# Designing a nanobody against a Sel1 repeat protein

A phenylalanine stands on one of the helices at this site, with leucines nearby and charged side chains all around. It belongs to the target, a Sel1 repeat family protein from Caulobacteraceae.

Target sequence: MGFRFWKGLHMAQDTDETIDRLFNAGDDAWEEGDEAKAFGFFKQAAELGDIAAMLNVGYFLDEGLGVKADKAAALDWYRKAYDLGDASAANNIAILCREKNDAAGAADWFAKAADLGDGDALVELAKINIEGKGVPADEAKARAYLEKALGLPVDNGEDDGSIDVDQPFISQDGHEEAVELLAGLTR

Starting nanobody: EVQLQESGGGLVQAGGSLRLSCAASGSISDMDILGWYRQAPGKQREVVAVIISEDDTTYVDSVKGRFTISRDNAKNTVYLQMNSLKPEDTAVYYCNVMILDGYYEEEWGKGTLVTVSS

Predicted complex (target, then binder):
Amino acid sequence: MGFRFWKGLHMAQDTDETIDRLFNAGDDAWEEGDEAKAFGFFKQAAELGDIAAMLNVGYFLDEGLGVKADKAAALDWYRKAYDLGDASAANNIAILCREKNDAAGAADWFAKAADLGDGDALVELAKINIEGKGVPADEAKARAYLEKALGLPVDNGEDDGSIDVDQPFISQDGHEEAVELLAGLTR
Amino acid sequence: EVQLQESGGGLVQAGGSLRLSCAASGSISDMDILGWYRQAPGKQREVVAVIISEDDTTYVDSVKGRFTISRDNAKNTVYLQMNSLKPEDTAVYYCNVMILDGYYEEEWGKGTLVTVSS
């Protein structure tokens, strides 16, 4: 499970033209390999309140892209994005918890990502409950998470309008993993 | 290392104008991003204006058409021309530079107070 970020044309609802300009300049700089410039533009957009830019600023600080790596600052930016409803930020916080060997914290943050509609977080929660990492092993909970995940619309990566990103969904890889895990529990 | 010093703040009546200056010590390259921020009492610091390049400037909606950011490379100075001032513009104004040579670095001035009376 990897860290998440936003890339490509930014079209936030009711976004100030200034925010769009700054975010797109950040994305262009990133594609050109100028990570310091990308970070600066994303940081300006994030300070104007852009949620996708907050996620990207956190990601750059987390990975040390164009800026000195700073996990604590990354967490602060992820927390701001999460407080404004970004499920990907909760996922990234969960991964930071894992990196610190805080398995219980990771489980809590994956639950928060799932509550915001991240179906892949349900698969992570199932694995956590199968293995008993940070929580007691609980096959019934794992099954419940997998069944919930398999009930979600699947995003196969095609831009065909079949997925409402404001509603819960799961990735193709997450769906396939959920099928395999549930079959394993049924045996 | 860049150090920033703001000047030009003060007390002004609504409808008036002020010009803030930010003198930089050390080199500021054409690639650095320059900005003005403000912090009103009891509020978080917010961006006001950013100059991305000589001809590429952007402003928060509340100041568009009233404020103009500019730079004078020969003097290593950034300006904020503030016209049609409102009481809501009352804040400490900070100059900021984002240094984009290698790693990202950021420097702030100490601020200059602007008070707009009704």
């Amino acid at each position: 499970m990897g860290f998440r970020f936003w890339k490509g044309l930014h079209m936030a609802q009711d976004t100030d033209e200034t925010i769009d300009r700054l975010f797109n300049a950040g994305d262009d700089a990133w594609e050109e390999g100028d990570e310091a410039k990308a970070f600066g533009f994303f940081k300006q957009a994030a300070e104007l309140g852009d949620i996708a830019a907050m996620l990207n600023v956190g990601y750059f600080l987390d990975e040390g892209l164009g800026v000195k790596a700073d996990k604590a600052a990354a967490l602060d930016w992820y927390r701001k994005a999460y407080d404004l409803g970004d499920a990907s930020a909760a996922n990234n916080i969960a991964i930071l918890c894992r990196e610190k060997n805080d398995a219980a914290g990771a489980a809590d943050w994956f639950a928060k990502a799932a509550d915001l509609g991240d179906g892949d977080a349900l698969v992570e929660l199932a694995k956590i409950n199968i293995e008993g990492k940070g929580v007691p092993a609980d096959e019934a909970k794992a099954r419940a998470y997998l069944e919930k995940a398999l009930g979600l619309p699947v995003d196969n990566g095609e831009d065909d309008g079949s997925i409402d990103v404001d509603q819960p969904f799961i990735s193709q890889d997450g769906h396939e993993e959920a099928v395999e895990l549930l079959a394993g529990l049924t045996r | 290392e860049v150090q920033l010093q703001e000047s030009g703040g003060g007390l002004v009546q609504a409808g008036g104008s002020l010009r803030l200056s930010c003198a930089a010590s050390g080199s500021i390259s054409d690639m650095d991003i320059l900005g003005w921020y403000r912090q009103a009492p009891g509020k978080q610091r917010e961006v006001v204006a950013v100059i991305i390049s000589e001809d590429d400037t952007t402003y928060v909606d509340s100041v568009k058409g009233r404020f103009t950011i500019s730079r004078d490379n020969a003097k290593n100075t950034v300006y904020l021309q503030m016209n049609s001032l409102k009481p809501e513009d009352t804040a400490v104004y900070y100059c900021n530079v984002m240094i984009l040579d290698g790693y990202y670095e950021e420097e702030w001035g100490k601020g200059t107070l602007v008070t707009v009376s009704s």

Every structure and outcome here is computed, and no binding has been measured in the laboratory. Residues are numbered sequentially along each chain, not by an antibody scheme. All mutations are in the nanobody. Each mutant is built on and compared with the incumbent, the best design so far.

## 1. E106→Q

What happens when this CDR3 glutamate loses its charge?

Prediction: The modelled interaction gets weaker. E106 forms a salt bridge with target K43 but also lies near the like charge of target E47. Glutamine would remove both effects, and the mutant has no reliable pose, suggesting that the attraction matters more than the repulsion. E106 stays.

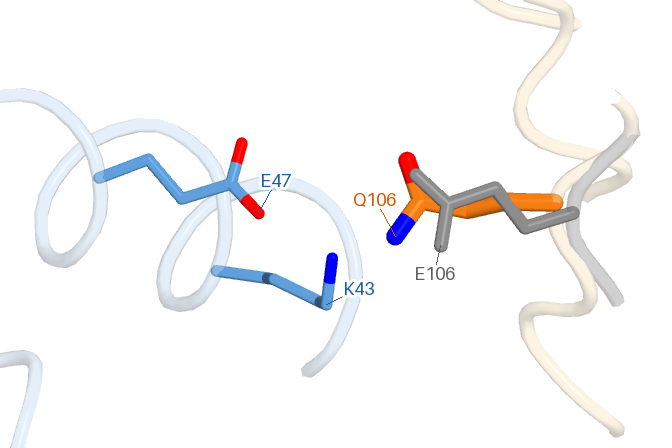
E106→Q laid onto the earlier pose near target K43 and E47, with the old side chain gray, the new one orange and target residues blue. These views use one predicted model apiece and draw its polar contacts as dashes; the text counts only contacts that most of the models share.

## 2. M98→L

How does leucine compare with methionine in CDR3?

Prediction: The mutation is predicted to be very damaging. M98 rests against target G40 and Q44, whereas the leucine mutant cannot be placed with confidence. Glycine leaves the helix surface exposed, and a flexible, unbranched chain may follow it better than a branched one.

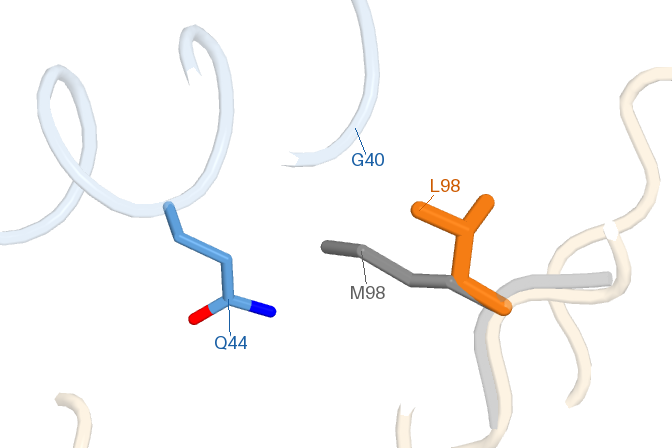
M98→L laid onto the earlier pose, with target G40 and Q44.

## 3. L100→W

What does tryptophan do further along CDR3?

Prediction: It brings a large predicted loss. L100 lies against target K37, whose side chain offers a stretch of hydrocarbon. The mutant's pose is uncertain, and the double ring may be too bulky here.

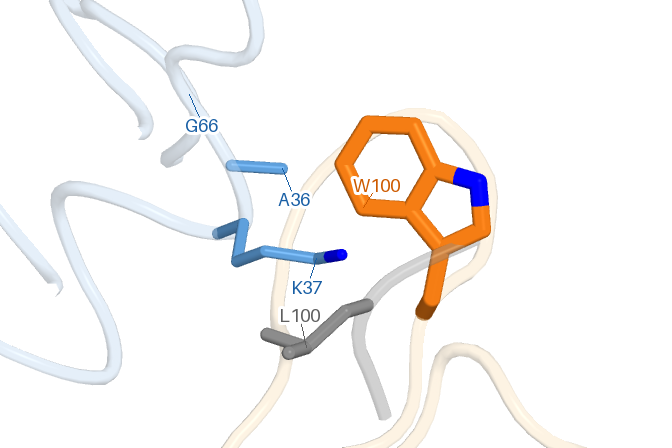
L100→W with target A36, K37 and G66.

## 4. L100→R

And arginine at the same position?

Prediction: This mutant ranks lower, with no dependable pose. Replacing the leucine that touches target K37 would bring positive charges together, a plausible cause. L100 remains in the incumbent.

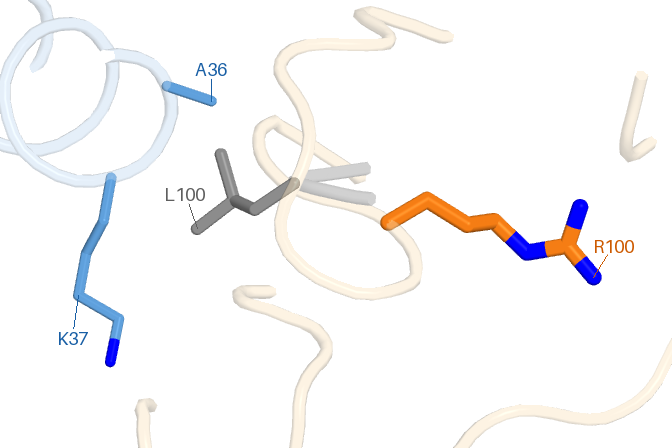
L100→R laid onto the earlier pose, with target A36 and K37.

## 5. D56→R

What follows from reversing a charge in CDR2?

Prediction: The modelled interaction gets much weaker. D56 forms a salt bridge with target R21, and arginine would turn that attraction into repulsion. This probably explains why no convincing complex emerges.

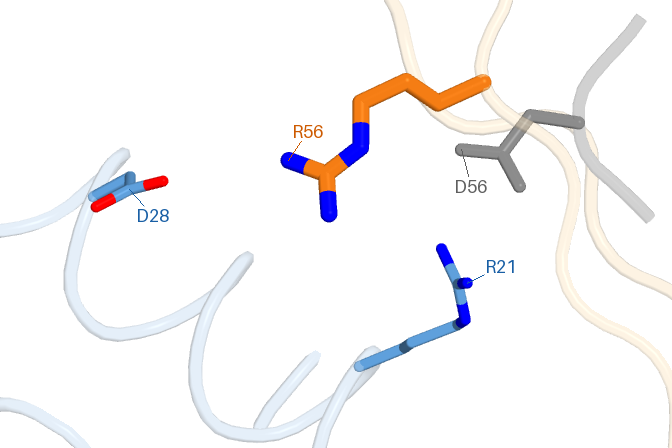
D56→R with target R21 and D28.

## 6. I33→V and D56→G

How does the design respond to smaller residues in both CDR1 and CDR2?

Prediction: The pair is predicted to be strongly deleterious. In the incumbent, I33 touches target F41 and D56 pairs with target R21. Valine is a carbon shorter, and glycine cannot form a salt bridge. The pose becomes unreliable, and this mutant alone cannot divide the blame.

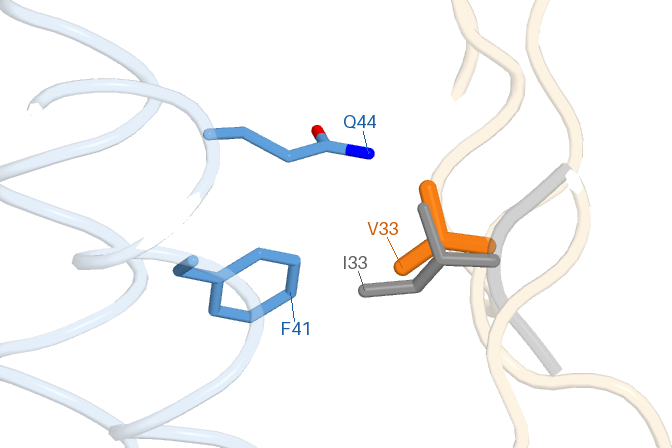
I33→V with target F41 and Q44.

## 7. M98→F

What about an aromatic ring at position 98 of CDR3?

Prediction: The mutant ranks far lower and its placement is doubtful. Like leucine, phenylalanine is hydrophobic but less pliable than the methionine lying on target G40 and Q44. Both results suggest that shape matters here, so M98 stays.

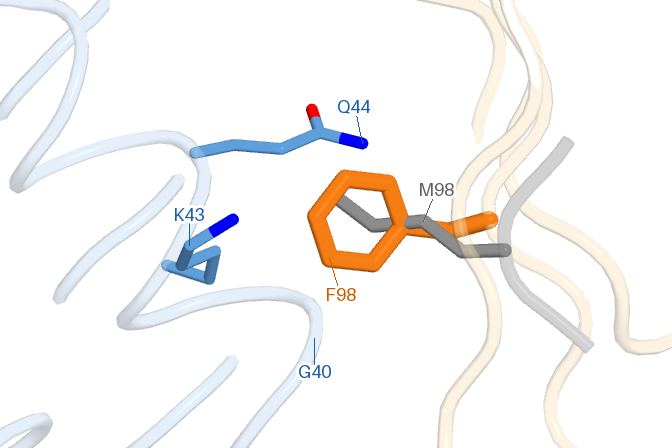
M98→F with target G40, K43 and Q44.

## 8. Y59→Q

What happens when this CDR2 tyrosine becomes glutamine?

Prediction: The modelled interaction gets stronger. Y59 hydrogen-bonds to target T18 through its backbone, while Q59 makes no consistent contact in this model. Nanobody Y37 also loses its hydrogen bond to target E47, and nanobody Y103 leaves target G66 and V67. These losses do not explain the gain. The mutant becomes the incumbent, and its contacts are the new baseline.

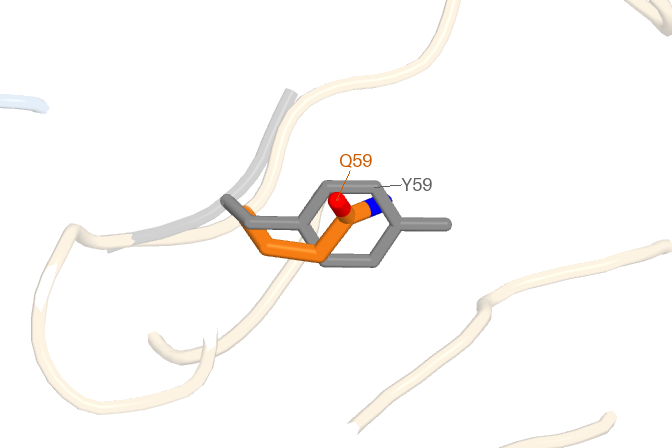
Y59→Q, with the old binder laid onto the new pose and no target residue near enough to draw.

## 9. V50→Q and I52→V

What comes of making one CDR2 residue polar and shortening another?

Prediction: Together they produce a large predicted loss. In the incumbent, V50 touches target Q44 and L48, and I52 touches target T18 and L22. The mutant lacks a trustworthy pose. Either a polar amide beside leucine or reduced hydrophobic packing could be responsible.

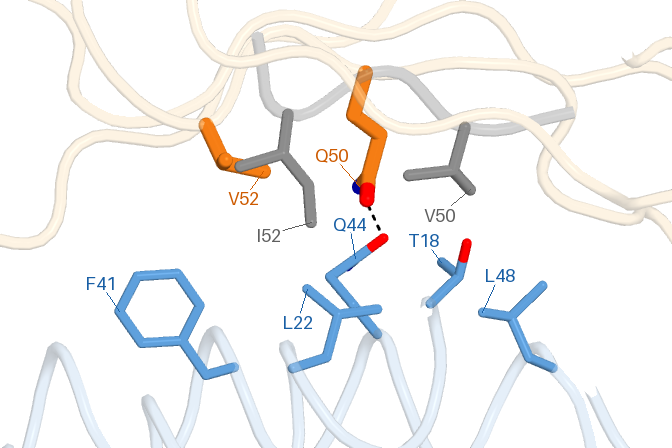
V50→Q and I52→V with target T18, L22, F41, Q44 and L48.

## 10. Y104→E

How does an acid compare with this CDR3 tyrosine?

Prediction: The change is predicted to be highly damaging. Y104 covers target A36, F39, G40 and V67, a nonpolar patch where a helix meets a loop. A carboxylate is probably a poor match for that surface, and the mutant's position is unresolved.

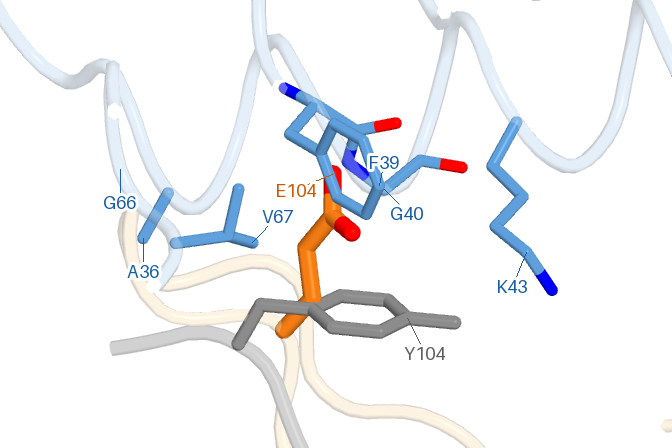
Y104→E laid onto the earlier pose, with target A36, F39, G40, K43, G66 and V67.

## 11. I52→A

What is the effect of alanine at position 52 of CDR2?

Prediction: The modelled interaction weakens sharply. I52 reaches target T18 and L22, but alanine keeps no lasting contact. Nanobody Y37 regains its hydrogen bond to target E47, while nanobody M98 loses touch with target K43. The missing hydrophobic bulk is the likeliest cause, and I52 stays.

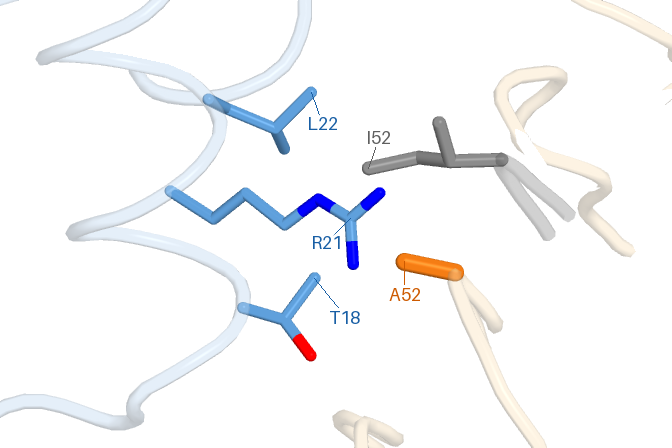
I52→A with target T18, R21 and L22.

## 12. L100→F and Y104→F

What happens with phenylalanine at both CDR3 positions?

Prediction: The combination is predicted to be advantageous, and the pose shifts. In the incumbent L100 lies on target G40 and F41, whereas F100 lies on target A36 and K37. F104 retains the tyrosine's nonpolar patch, adds contact with target K43 and makes a backbone-to-backbone hydrogen bond with target G66.

In CDR2, I52 trades target L22 for F41, the T57 backbone bonds to target R21, and T58 bonds to target T18. Nanobody I33 and M98 lose contact with target Q44 and K43, respectively. The rings may seat the loop better, but neither mutation can be credited alone. Both enter the incumbent.

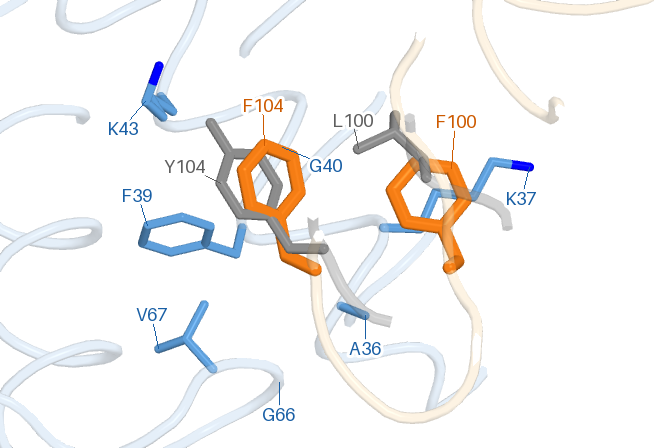
L100→F and Y104→F with target A36, K37, F39, G40, K43, G66 and V67.

## 13. I33→V

How does this CDR1 mutation fare by itself?

Prediction: It gives a predicted gain and is carried forward. Valine touches target F41 just as isoleucine does, and nanobody Y103 loses contact with target G66, so the contacts offer no clear reason. The result points to D56→G as the problem in mutant 6, although the surrounding sequence now differs.

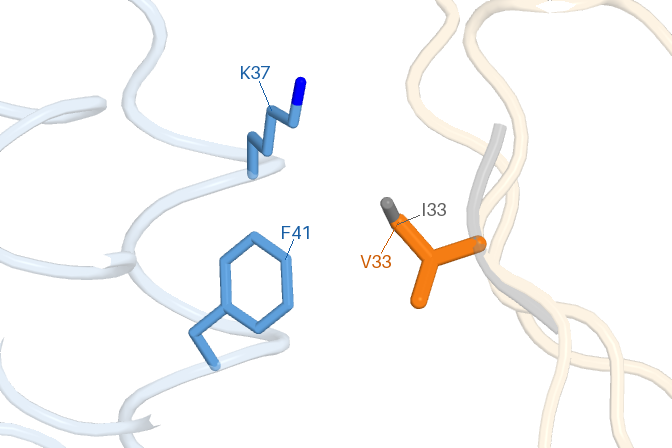
I33→V with target K37 and F41.

## 14. F100→Q

What does a polar amide do at position 100 of CDR3?

Prediction: The mutant ranks lower. F100 rests on target A36 and K37, but glutamine finds no regular partner. Nanobody D32, Y37 and V50 gain contacts with target K37, E47 and Q44, respectively, while nanobody V60 and M98 lose target T18 and F41. Taken with the earlier mutants, this suggests a preference for a hydrophobic side chain smaller than tryptophan. F100 stays.

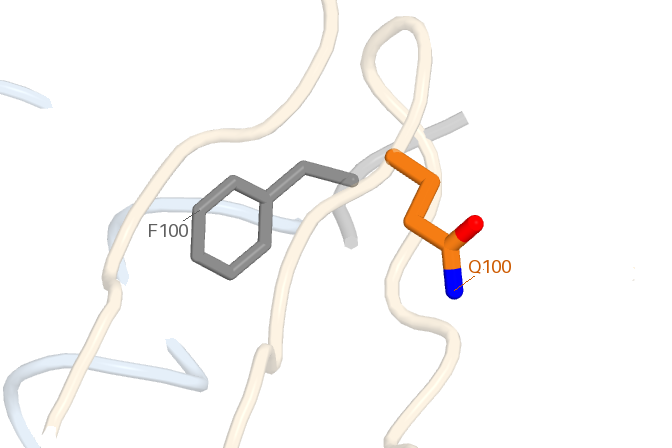
F100→Q, with the old binder laid onto the new pose and no target residue within drawing range.

## 15. F104→E

How does glutamate at position 104 fare in the present CDR3?

Prediction: It is predicted to be severely deleterious. F104 covers target A36, F39, G40 and K43 and bonds to the G66 backbone. In a shifted pose, E104 instead forms a salt bridge with target K43 and a hydrogen bond with Q44, close to the like charge of E47.

Nanobody D32 gains a salt bridge with target K37 and touches F41, but hydrogen bonds are lost from nanobody Y37 to target Q44 and from nanobody T58 and Q59 to target T18. The new charge pairs apparently cannot replace the ring's packing, so F104 stays.

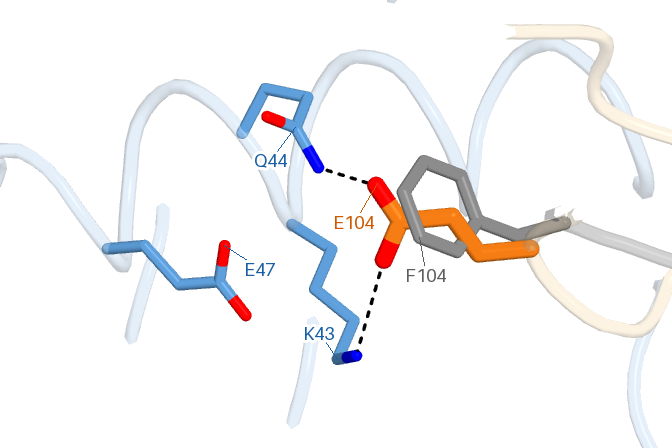
F104→E, with the old binder laid onto the new pose, beside target K43, Q44 and E47.

## 16. I52→G

What happens when position 52 of CDR2 has no side chain?

Prediction: The modelled interaction becomes far weaker. I52 now sits against target R21, L22 and F41, and glycine holds none of them. Nanobody Y103 picks up target K68, but V33 loses target F41, Y37 its bond to target Q44, and D56 its salt bridge with target R21. Isoleucine seems to support the neighbouring contacts too, and it is retained.

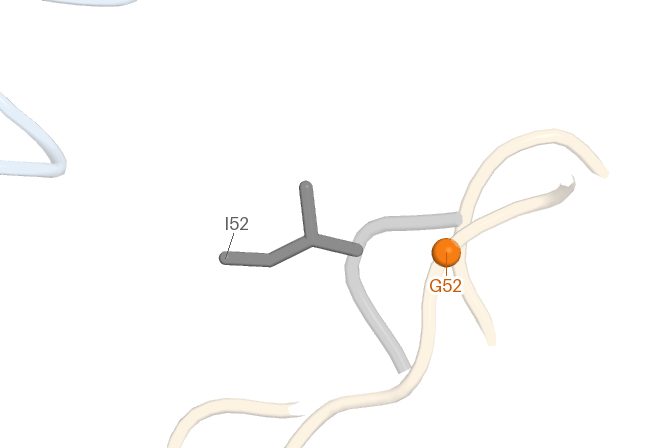
I52→G, with the old binder laid onto the new pose and no target residue close enough to show.

## What this target wants from a binder

The best design is mutant 13, carrying I33→V, Y59→Q, L100→F and Y104→F. It ranks far higher than the start, with a confidently predicted interface.

Final nanobody: EVQLQESGGGLVQAGGSLRLSCAASGSISDMDVLGWYRQAPGKQREVVAVIISEDDTTQVDSVKGRFTISRDNAKNTVYLQMNSLKPEDTAVYYCNVMIFDGYFEEEWGKGTLVTVSS

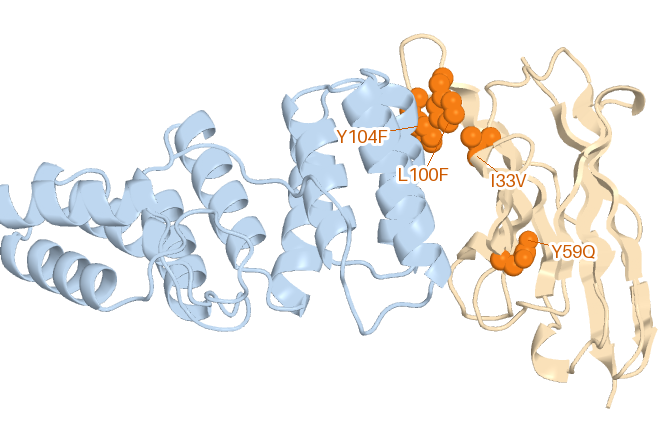
The final complex, with the target pale blue, the binder pale orange and side chains that differ from the start as orange spheres.

The predictions favor a hydrophobic centre around target F41, supplied by nanobody V33, I52 and M98. Position 52 appears to need isoleucine's bulk, which also covers target L22, and position 98 a flexible methionine across target G40 and Q44. Phenylalanine suits nanobody position 100, against target A36 and K37, and position 104, over target F39 and G40, though these two were introduced only together.

Around this centre, the predictions favor keeping the nanobody's acids, D56 opposite target R21 and E106 opposite target K43. Glutamine is preferred to tyrosine at 59 for reasons that remain unclear. In the final model its backbone bonds to target T18, while the untested framework residues Y37 and K64 engage target Q44 and E17.

The predictions argue against shrinking 52, branching or stiffening 98, placing tryptophan or polar residues at 100, putting an acid at 104, and giving up either of the salt bridges at 56 and 106.